# Substitutions in a minibinder against an Aquificota TRX domain protein

The target was the Spermatogenesis-associated protein 20-like TRX domain-containing protein from Aquificota, possibly a single domain of it.

Target sequence: MRSVVVFLLLVFSISYGDVKWYGLNDGFKKAQKEKKLVMIYIYSPKCHYCKEMDATTFKDKKVQDTINRYFVPIKVRKCSEDGMFVRAEYGYLGTPTFHFITPTGEKIKSIFGAWPKEDFLKILKYFYSGAYKTKPMTEYFMEEQ

Starting minibinder, 69 residues: MERKVTKKEVEIVRKYLEMQVKGKGSLKASVDEEILKNMTDDDIVEFIRDPELLFDLFWDYIKEQVLKQ

This is the structural model for those sequences.
């Protein structure tokens, strides 16, 4: 009895490590229900910088835990139906693109390009701390936080 | 009071974004060729005047060359 419970907990712990990407509709429903910010990631399989970010930044345990805790992450391929809808709704210049959005669907800010884990963690904190409500991101990054 | 963006500045930025489409620029982003092809000169002017967009695209440069981080 105890050994089976320990095994199940270990399996569940492993599965909670990776970023838990949601589909577009389910993700927005979850964000509304839980009052969490949405992070949309627009990517392409042919984008070198997306591949680097997927293999580095999004594999960092602290990045994964921060995203899963404070956001509802949604991953969309740029040429998919959902990707084309998101590009039209929130804007698009290239890949990778990140849209940070309120639970009610209002865009806060777009972030372009690939980011190493340290800078991306600061970007995430800019949004989940509420700092975006009082100061621009340029100012936030210049401070020692 | 906005500074007048010159025709030469628009041309320079457009060429930079074209380099980025070809994977030869300094940005860690792939700019879509179809998006750039449809950008008017006024769209390029708006790009030049968006300090948050410029910051997002050049942060590594700013950090290493200006802030010495």
């Amino acid at each position: 009895m105890r050994s089976v419970v320990v095994f199940l907990l270990l399996v569940f712990s492993i599965s909670y490590g990776d970023v838990k990407w949601y589909g577009l509709n389910d993700g927005f429903k979850k964000a509304q229900k839980e009052k969490k910010l949405v992070m949309i990631y627009i990517y392409s399989p042919k984008c070198h910088y997306c591949k680097e970010m997927d293999a580095t930044t999004f594999k960092d345990k602290k990045v994964q835990d921060t995203i899963n805790r404070y956001f509802v992450p949604i991953k969309v391929r740029k040429c998919s139906e959902d990707g084309m809808f998101v590009r039209a709704e929130y804007g698009y210049l290239g890949t990778p693109t990140f849209h940070f959005i309120t639970p009610t669907g209002e865009k806060i800010k777009s972030i372009f390009g690939a980011w190493p884990k340290e800078d991306f963690l600061k970007i995430l904190k800019y949004f989940y701390s509420g700092a975006y409500k009082t100061k621009p991101m340029t100012e936030y990054f210049m401070e020692e936080q | 009071m906005e500074r007048k963006v010159t025709k030469k500045e628009v041309e320079i930025v457009r060429k930079y974004l074209e380099m980025q489409v070809k994977g030869k620029g300094s940005l860690k982003a792939s700019v879509d060729e179809e998006i750039l092809k449809n950008m008017t000169d006024d769209d390029i002017v708006e790009f030049i005047r968006d300090p948050e967009l410029l910051f997002d695209l050049f942060w590594d440069y700013i950090k290493e060359q200006v802030l010495k981080q």

In the starting complex, a binder loop made backbone hydrogen bonds with target Leu93, Thr95 and Ala114, while the binder's fourth helix lay against target Phe112, Trp115 and Phe141. All structures and effects described here came from computational prediction, not measurement. Each candidate was made from the baseline, the best design up to that point, and compared with it.

## p.Phe47Ile

The binder was modified through p.Phe47Ile, and its predicted affinity held steady. Phe47, in the binder's third helix, had rested on target Leu93, whereas the smaller isoleucine found no lasting partner. That aromatic contact seemed dispensable in this pose, and the baseline stayed unchanged.

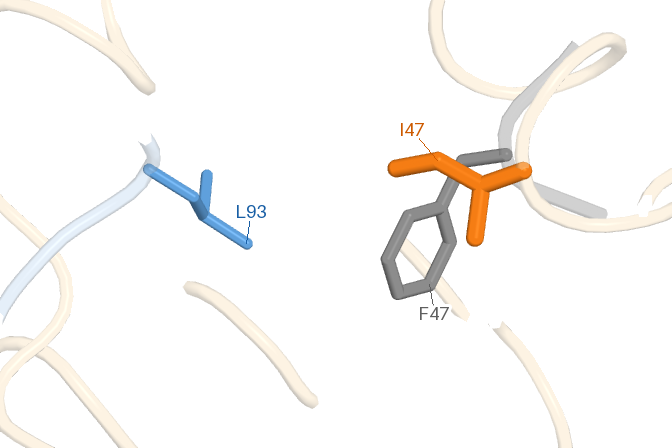
The p.Phe47Ile site, with the old side chain gray, the new one orange and target Leu93 blue. Each close-up shows one of several predicted models, with close polar atoms joined by dashes; the discussion ignores those that don't recur across predictions.

## p.Asp32Ile

Against the target, p.Asp32Ile was predicted to perform worse than the baseline. The binder's loop aspartate had formed a salt bridge with target Lys78 and a hydrogen bond with target Tyr92. An isoleucine side chain can make neither, a plausible cause, although the variant could not be placed reliably.

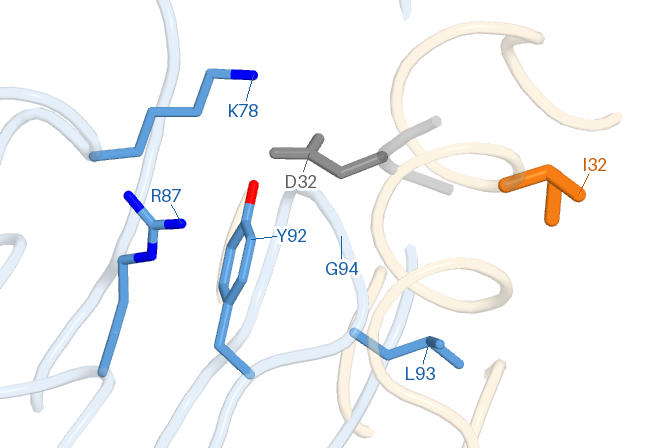
The p.Asp32Ile variant laid onto the earlier pose, near target Lys78, Tyr92 and Leu93.

## p.Ala29Gly

For p.Ala29Gly, expected binding was weaker than the baseline's. Binder Ala29 had only grazed target Tyr49, Thr95, Pro96 and Gly113. Glycine may have made the loop too flexible, but no dependable pose emerged to support this.

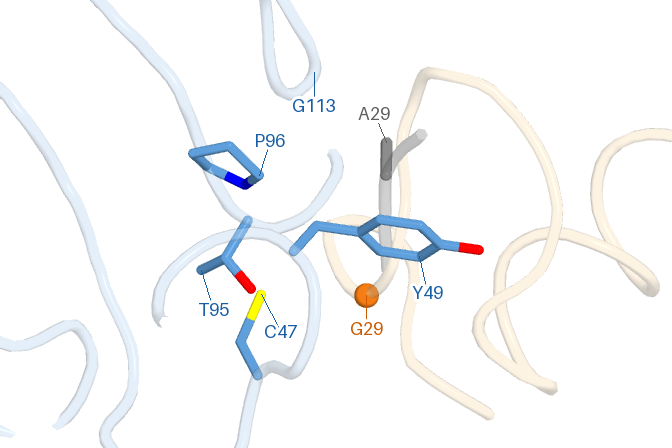
The p.Ala29Gly variant laid onto the earlier pose, near target Tyr49, Thr95, Pro96 and Gly113.

## p.Leu67Ile

The computed binding verdict on p.Leu67Ile was neutral. Leu67, late in the binder's fourth helix, had leaned on target Met142. Isoleucine preserved the hydrophobic character, though the variant's placement was uncertain. Leucine was retained.

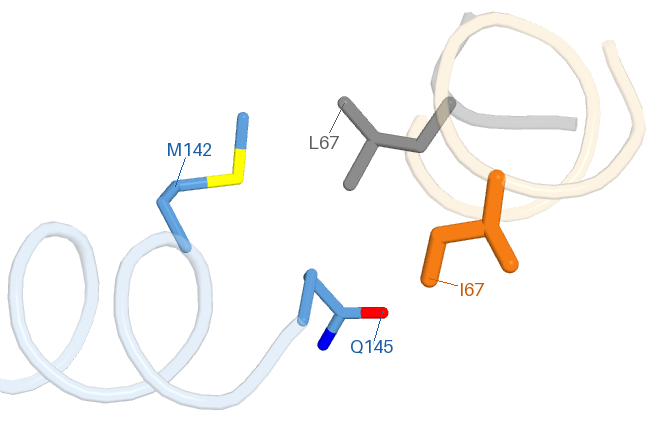
The p.Leu67Ile site beside target Met142 and Gln145.

## p.Lys28Trp

With p.Lys28Trp in place, the binder was predicted to underperform the baseline. Its loop lysine had lain against target Tyr49 and shared a backbone hydrogen bond with target Ala114. A rigid indole may fit there less easily than a flexible chain, but the new geometry remained unresolved.

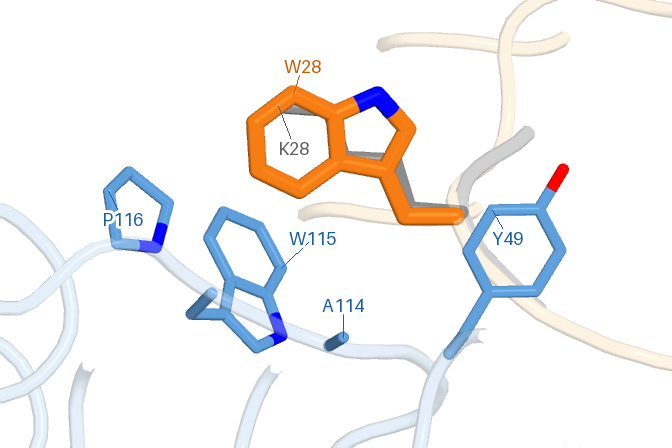
The p.Lys28Trp site with target Tyr49, Ala114 and Trp115.

## p.Pro51Asn

Through p.Pro51Asn, the binder's predicted affinity rose sharply. Pro51, in the loop before the binder's fourth helix, had merely brushed target Thr138. Asparagine packed against target Ser110 and hydrogen-bonded to the backbone of target Phe112. Unlike proline, it can donate hydrogen bonds, which probably suited this target strand.

The pose also shifted. Binder Leu17 and Leu36 reached target Leu93, and binder Ile35 met target Arg87. Meanwhile binder Phe55 left target Met137 and Thr138, and binder Asp32 stopped packing against target Tyr92. The gain may have reflected this whole rearrangement. The candidate became the baseline.

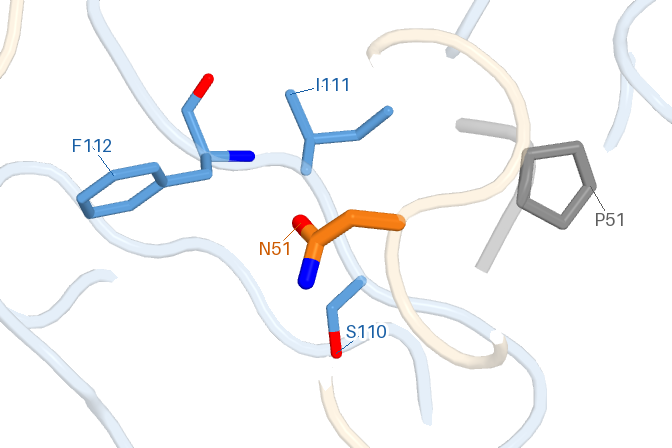
The p.Pro51Asn site with target Ser110, Ile111 and Phe112, the old binder laid onto the new pose.

## p.Asp32Leu

Against the target, p.Asp32Leu performed far worse in prediction than the new baseline. Binder Asp32 had kept its salt bridge to target Lys78 and its backbone bond to target Leu93. Leucine, like isoleucine, yielded no trustworthy pose, suggesting that this loop position disfavored aliphatic side chains.

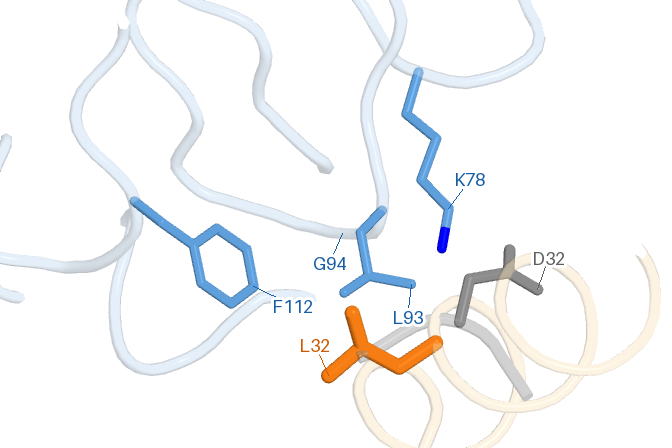
The p.Asp32Leu variant laid onto the earlier pose, near target Lys78 and Leu93.

## p.Leu36Ile

For p.Leu36Ile, binding was expected to be weaker than the baseline's. Both side chains reached target Leu93 from the binder's second helix, but binder Leu53 lost contact with target Thr138. Branching nearer the backbone may have altered how the binder sat.

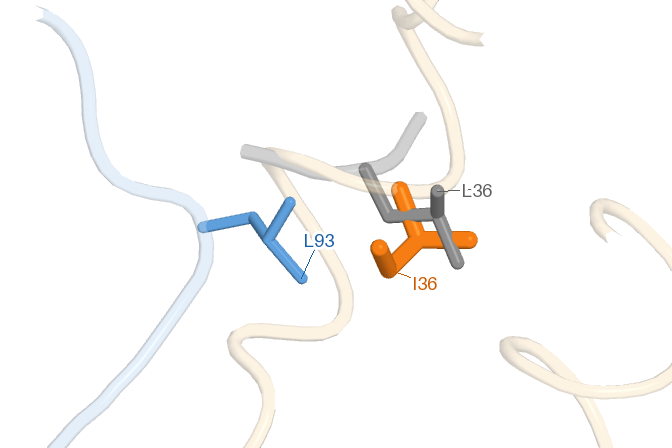
The p.Leu36Ile site beside target Leu93.

## p.Ala29Lys

The predicted binding verdict on p.Ala29Lys was strongly unfavorable. Binder Ala29 now lay against target Phe112, and lysine kept that contact while adding target Gly113. Binder Lys28 gained packing with target Glu52, but binder Leu27 lost target Phe112. Despite the added contacts, a long, charged side chain probably suited this loop position poorly.

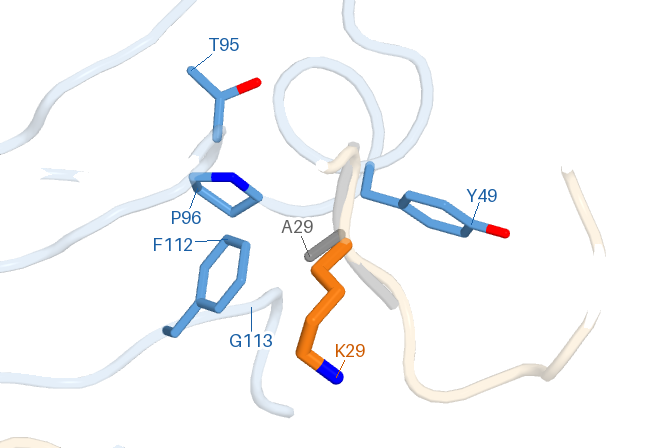
The p.Ala29Lys site with target Tyr49, Phe112 and Gly113.

## p.Ile35Val

With p.Ile35Val in place, the binder matched the baseline in predicted binding. In its second helix, the shorter valine still touched target Tyr92 and Leu93 but no longer Arg87. Other losses, including binder Asp32's salt bridge, carried no net cost, perhaps offset by that aspartate's renewed packing against target Tyr92. Isoleucine was retained.

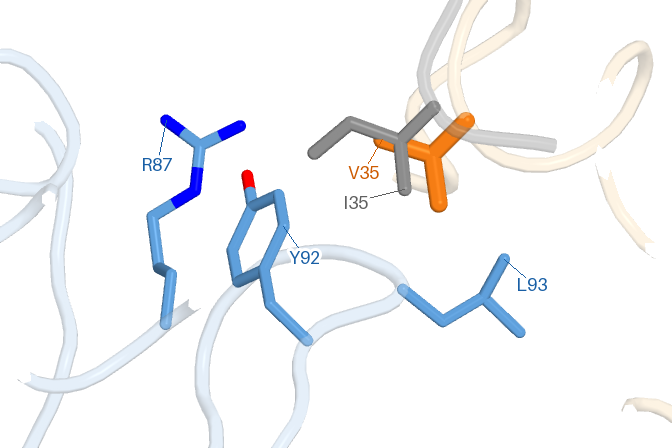
The p.Ile35Val site with target Arg87, Tyr92 and Leu93.

## p.Leu36Asp

The binder was altered through p.Leu36Asp, and its predicted affinity fell steeply. Aspartate gave up leucine's contact with target Leu93, and packing against target Arg87, Lys109 and Thr138 was lost elsewhere. A short carboxylate is a poor partner for a hydrophobic side chain. Together with the isoleucine result, this suggested that both shape and hydrophobicity mattered.

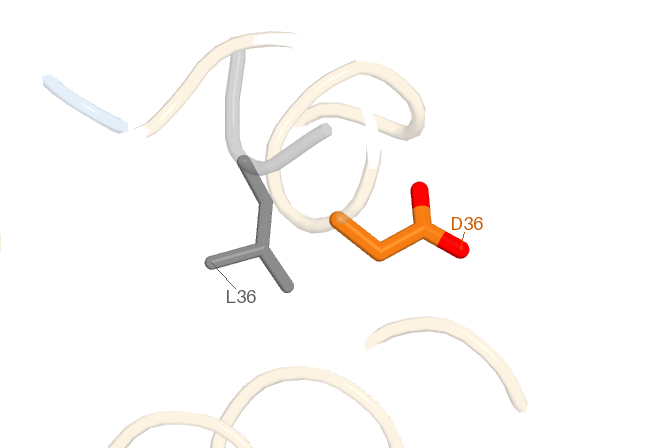
The p.Leu36Asp site, the old binder laid onto the new pose, with no target residue close enough to draw.

## p.Leu53Phe

Against the target, p.Leu53Phe was computed to fare worse than the baseline. Leu53, in the binder's fourth helix, had nestled among target Trp115, Ile123, Met137, Thr138 and Phe141. Phenylalanine kept all but Ile123, and neighboring binder Glu52 lost its salt bridge and hydrogen bond. The flat ring probably fitted this pocket less well.

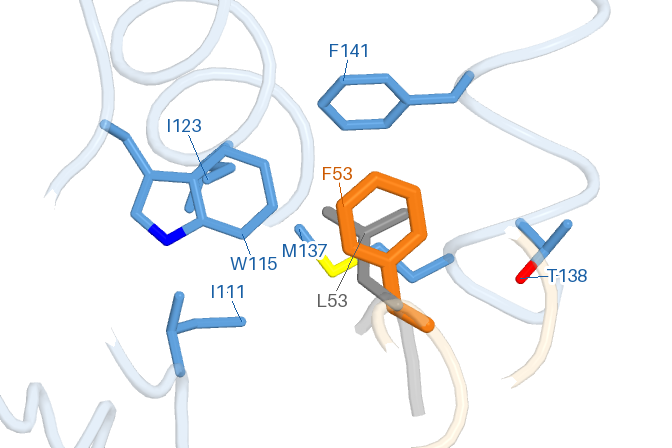
The p.Leu53Phe site among target Trp115, Ile123, Met137 and Phe141.

## p.Glu52Lys

For p.Glu52Lys, expected binding was on par with the baseline's. Binder Glu52, in the fourth helix, had paired with target Lys109 and hydrogen-bonded to the backbone of target Met137. Lysine only skimmed target Thr138, but binder Asp50 gained hydrogen bonds to target Ser110, possibly compensating. The substitution was not carried forward.

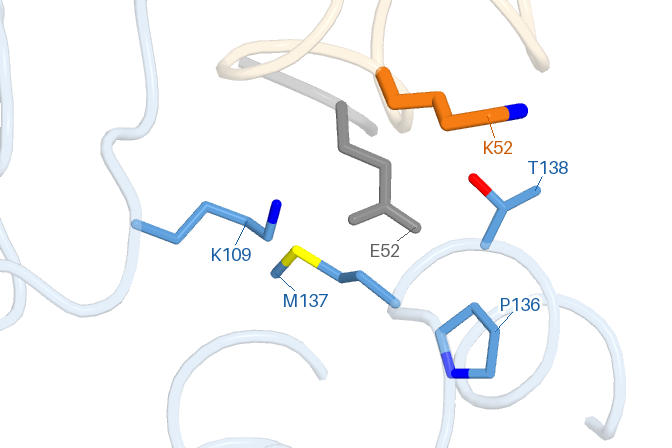
The p.Glu52Lys site with target Lys109, Met137 and Thr138.

## p.Ser30Ile

The modelled binding verdict on p.Ser30Ile was favorable. This binder loop position kept its backbone hydrogen bond to target Thr95, while isoleucine added packing against target Cys47 and Tyr49. Covering nonpolar surface that serine had left unused likely explained the gain. This candidate, which also carried p.Pro51Asn, became the baseline.

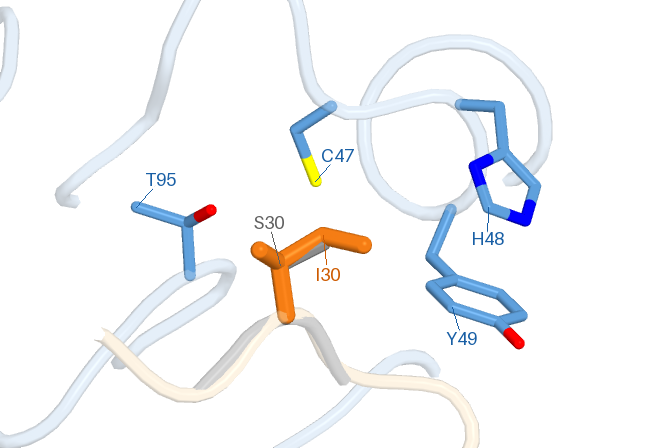
The p.Ser30Ile site with target Cys47, Tyr49 and Thr95.

## p.Val21Ala

With p.Val21Ala in place, the binder was predicted to match the baseline. Neither residue engaged the target steadily from the binder's first helix, so trimming the side chain apparently cost the interface nothing. Valine stayed.

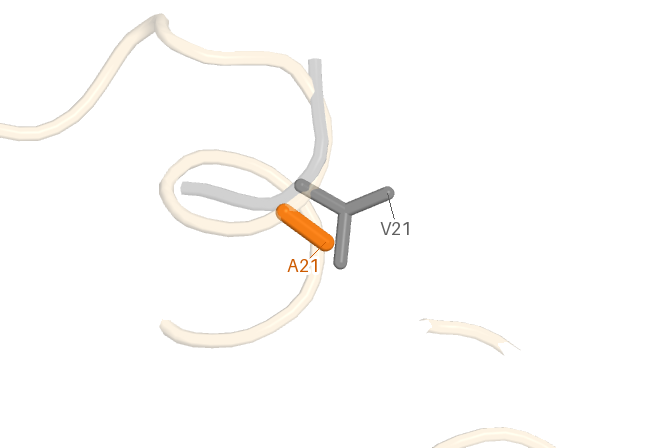
The p.Val21Ala site, with no target residue close enough to draw.

## p.Asp50Glu

Through p.Asp50Glu, the binder's predicted affinity fell. At the end of its third helix, glutamate preserved the salt bridge to target Lys107 but lost the backbone hydrogen bond to target Ser110. Binder Asn51 also came off that serine, while binder Glu52 shifted toward target Pro136 and Thr138. The extra methylene may have disturbed alignment with the target strand.

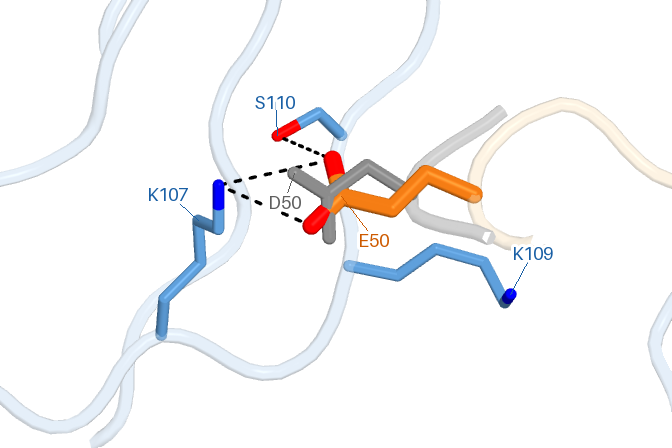
The p.Asp50Glu site with target Lys107, Lys109 and Ser110.

## p.Asn38Ser

Against the target, p.Asn38Ser was predicted to perform on par with the baseline. Asn38, in the binder's second helix, had lacked a stable partner, whereas serine hydrogen-bonded to target Arg87. Competition from water may have made that bond worth little, and the substitution was not kept.

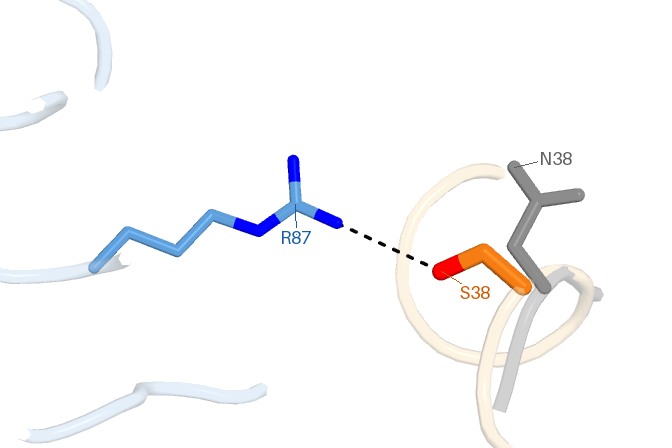
The p.Asn38Ser site beside target Arg87.

## p.Ile35Gln

For p.Ile35Gln, expected binding was weaker than the baseline's. Like valine, glutamine kept target Tyr92 and Leu93 and lost Arg87, so that loss alone could not explain the decline. Its polar amide probably suited the hydrophobic patch less well. Elsewhere, binder Lys28 lost its salt bridge to target Glu52, and binder Asp50 its backbone bond to target Ser110.

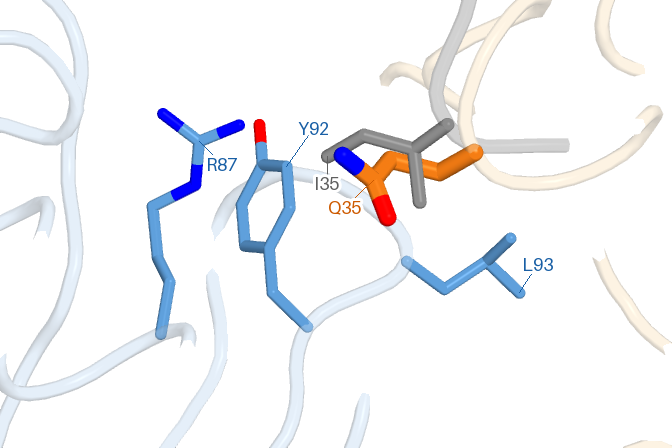
The p.Ile35Gln site with target Arg87, Tyr92 and Leu93.

## p.Ser30Ile + p.Pro51Asn

The best design overall carried p.Ser30Ile + p.Pro51Asn. Its interface was confidently modelled, and its predicted binding was far better than the starting design's.

Final sequence: MERKVTKKEVEIVRKYLEMQVKGKGSLKAIVDEEILKNMTDDDIVEFIRDNELLFDLFWDYIKEQVLKQ

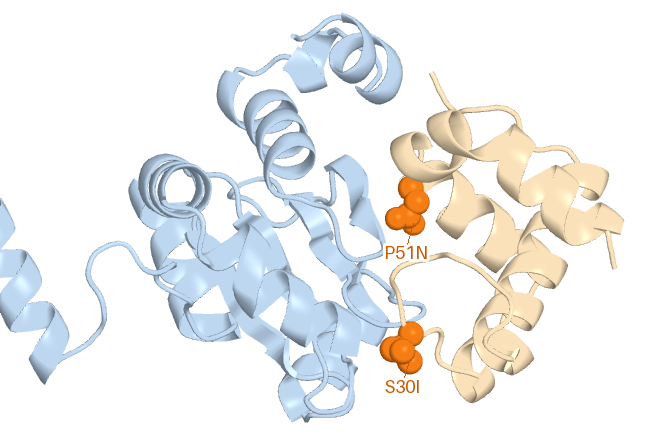
The final complex, with the target pale blue, the binder pale orange and the p.Ser30Ile + p.Pro51Asn side chains as orange spheres.

## What this target wanted from a binder

The predictions favored backbone hydrogen bonds surrounded by well-fitted hydrophobic packing. Along the target strand from Ser110 to Phe112, they preferred asparagine over proline at binder position 51, and aspartate over glutamate at 50. In the binder's loop, they favored lysine at 28, alanine at 29, aspartate at 32, and isoleucine at 30 to cover target Cys47 and Tyr49. Around target Leu93, they called for leucine at binder position 36 and isoleucine or valine at 35, while binder Leu53 suited the pocket by target Trp115 and Phe141.

The predictions disfavored tryptophan at binder position 28, glycine or lysine at 29, aliphatic residues at 32, and polar ones at 35 or 36. Even conservative substitutions at 36, 50 and 53 lowered predicted binding, so side-chain shape appeared to matter there, whereas an added hydrogen bond at 38 or a lost salt bridge at 52 made little difference.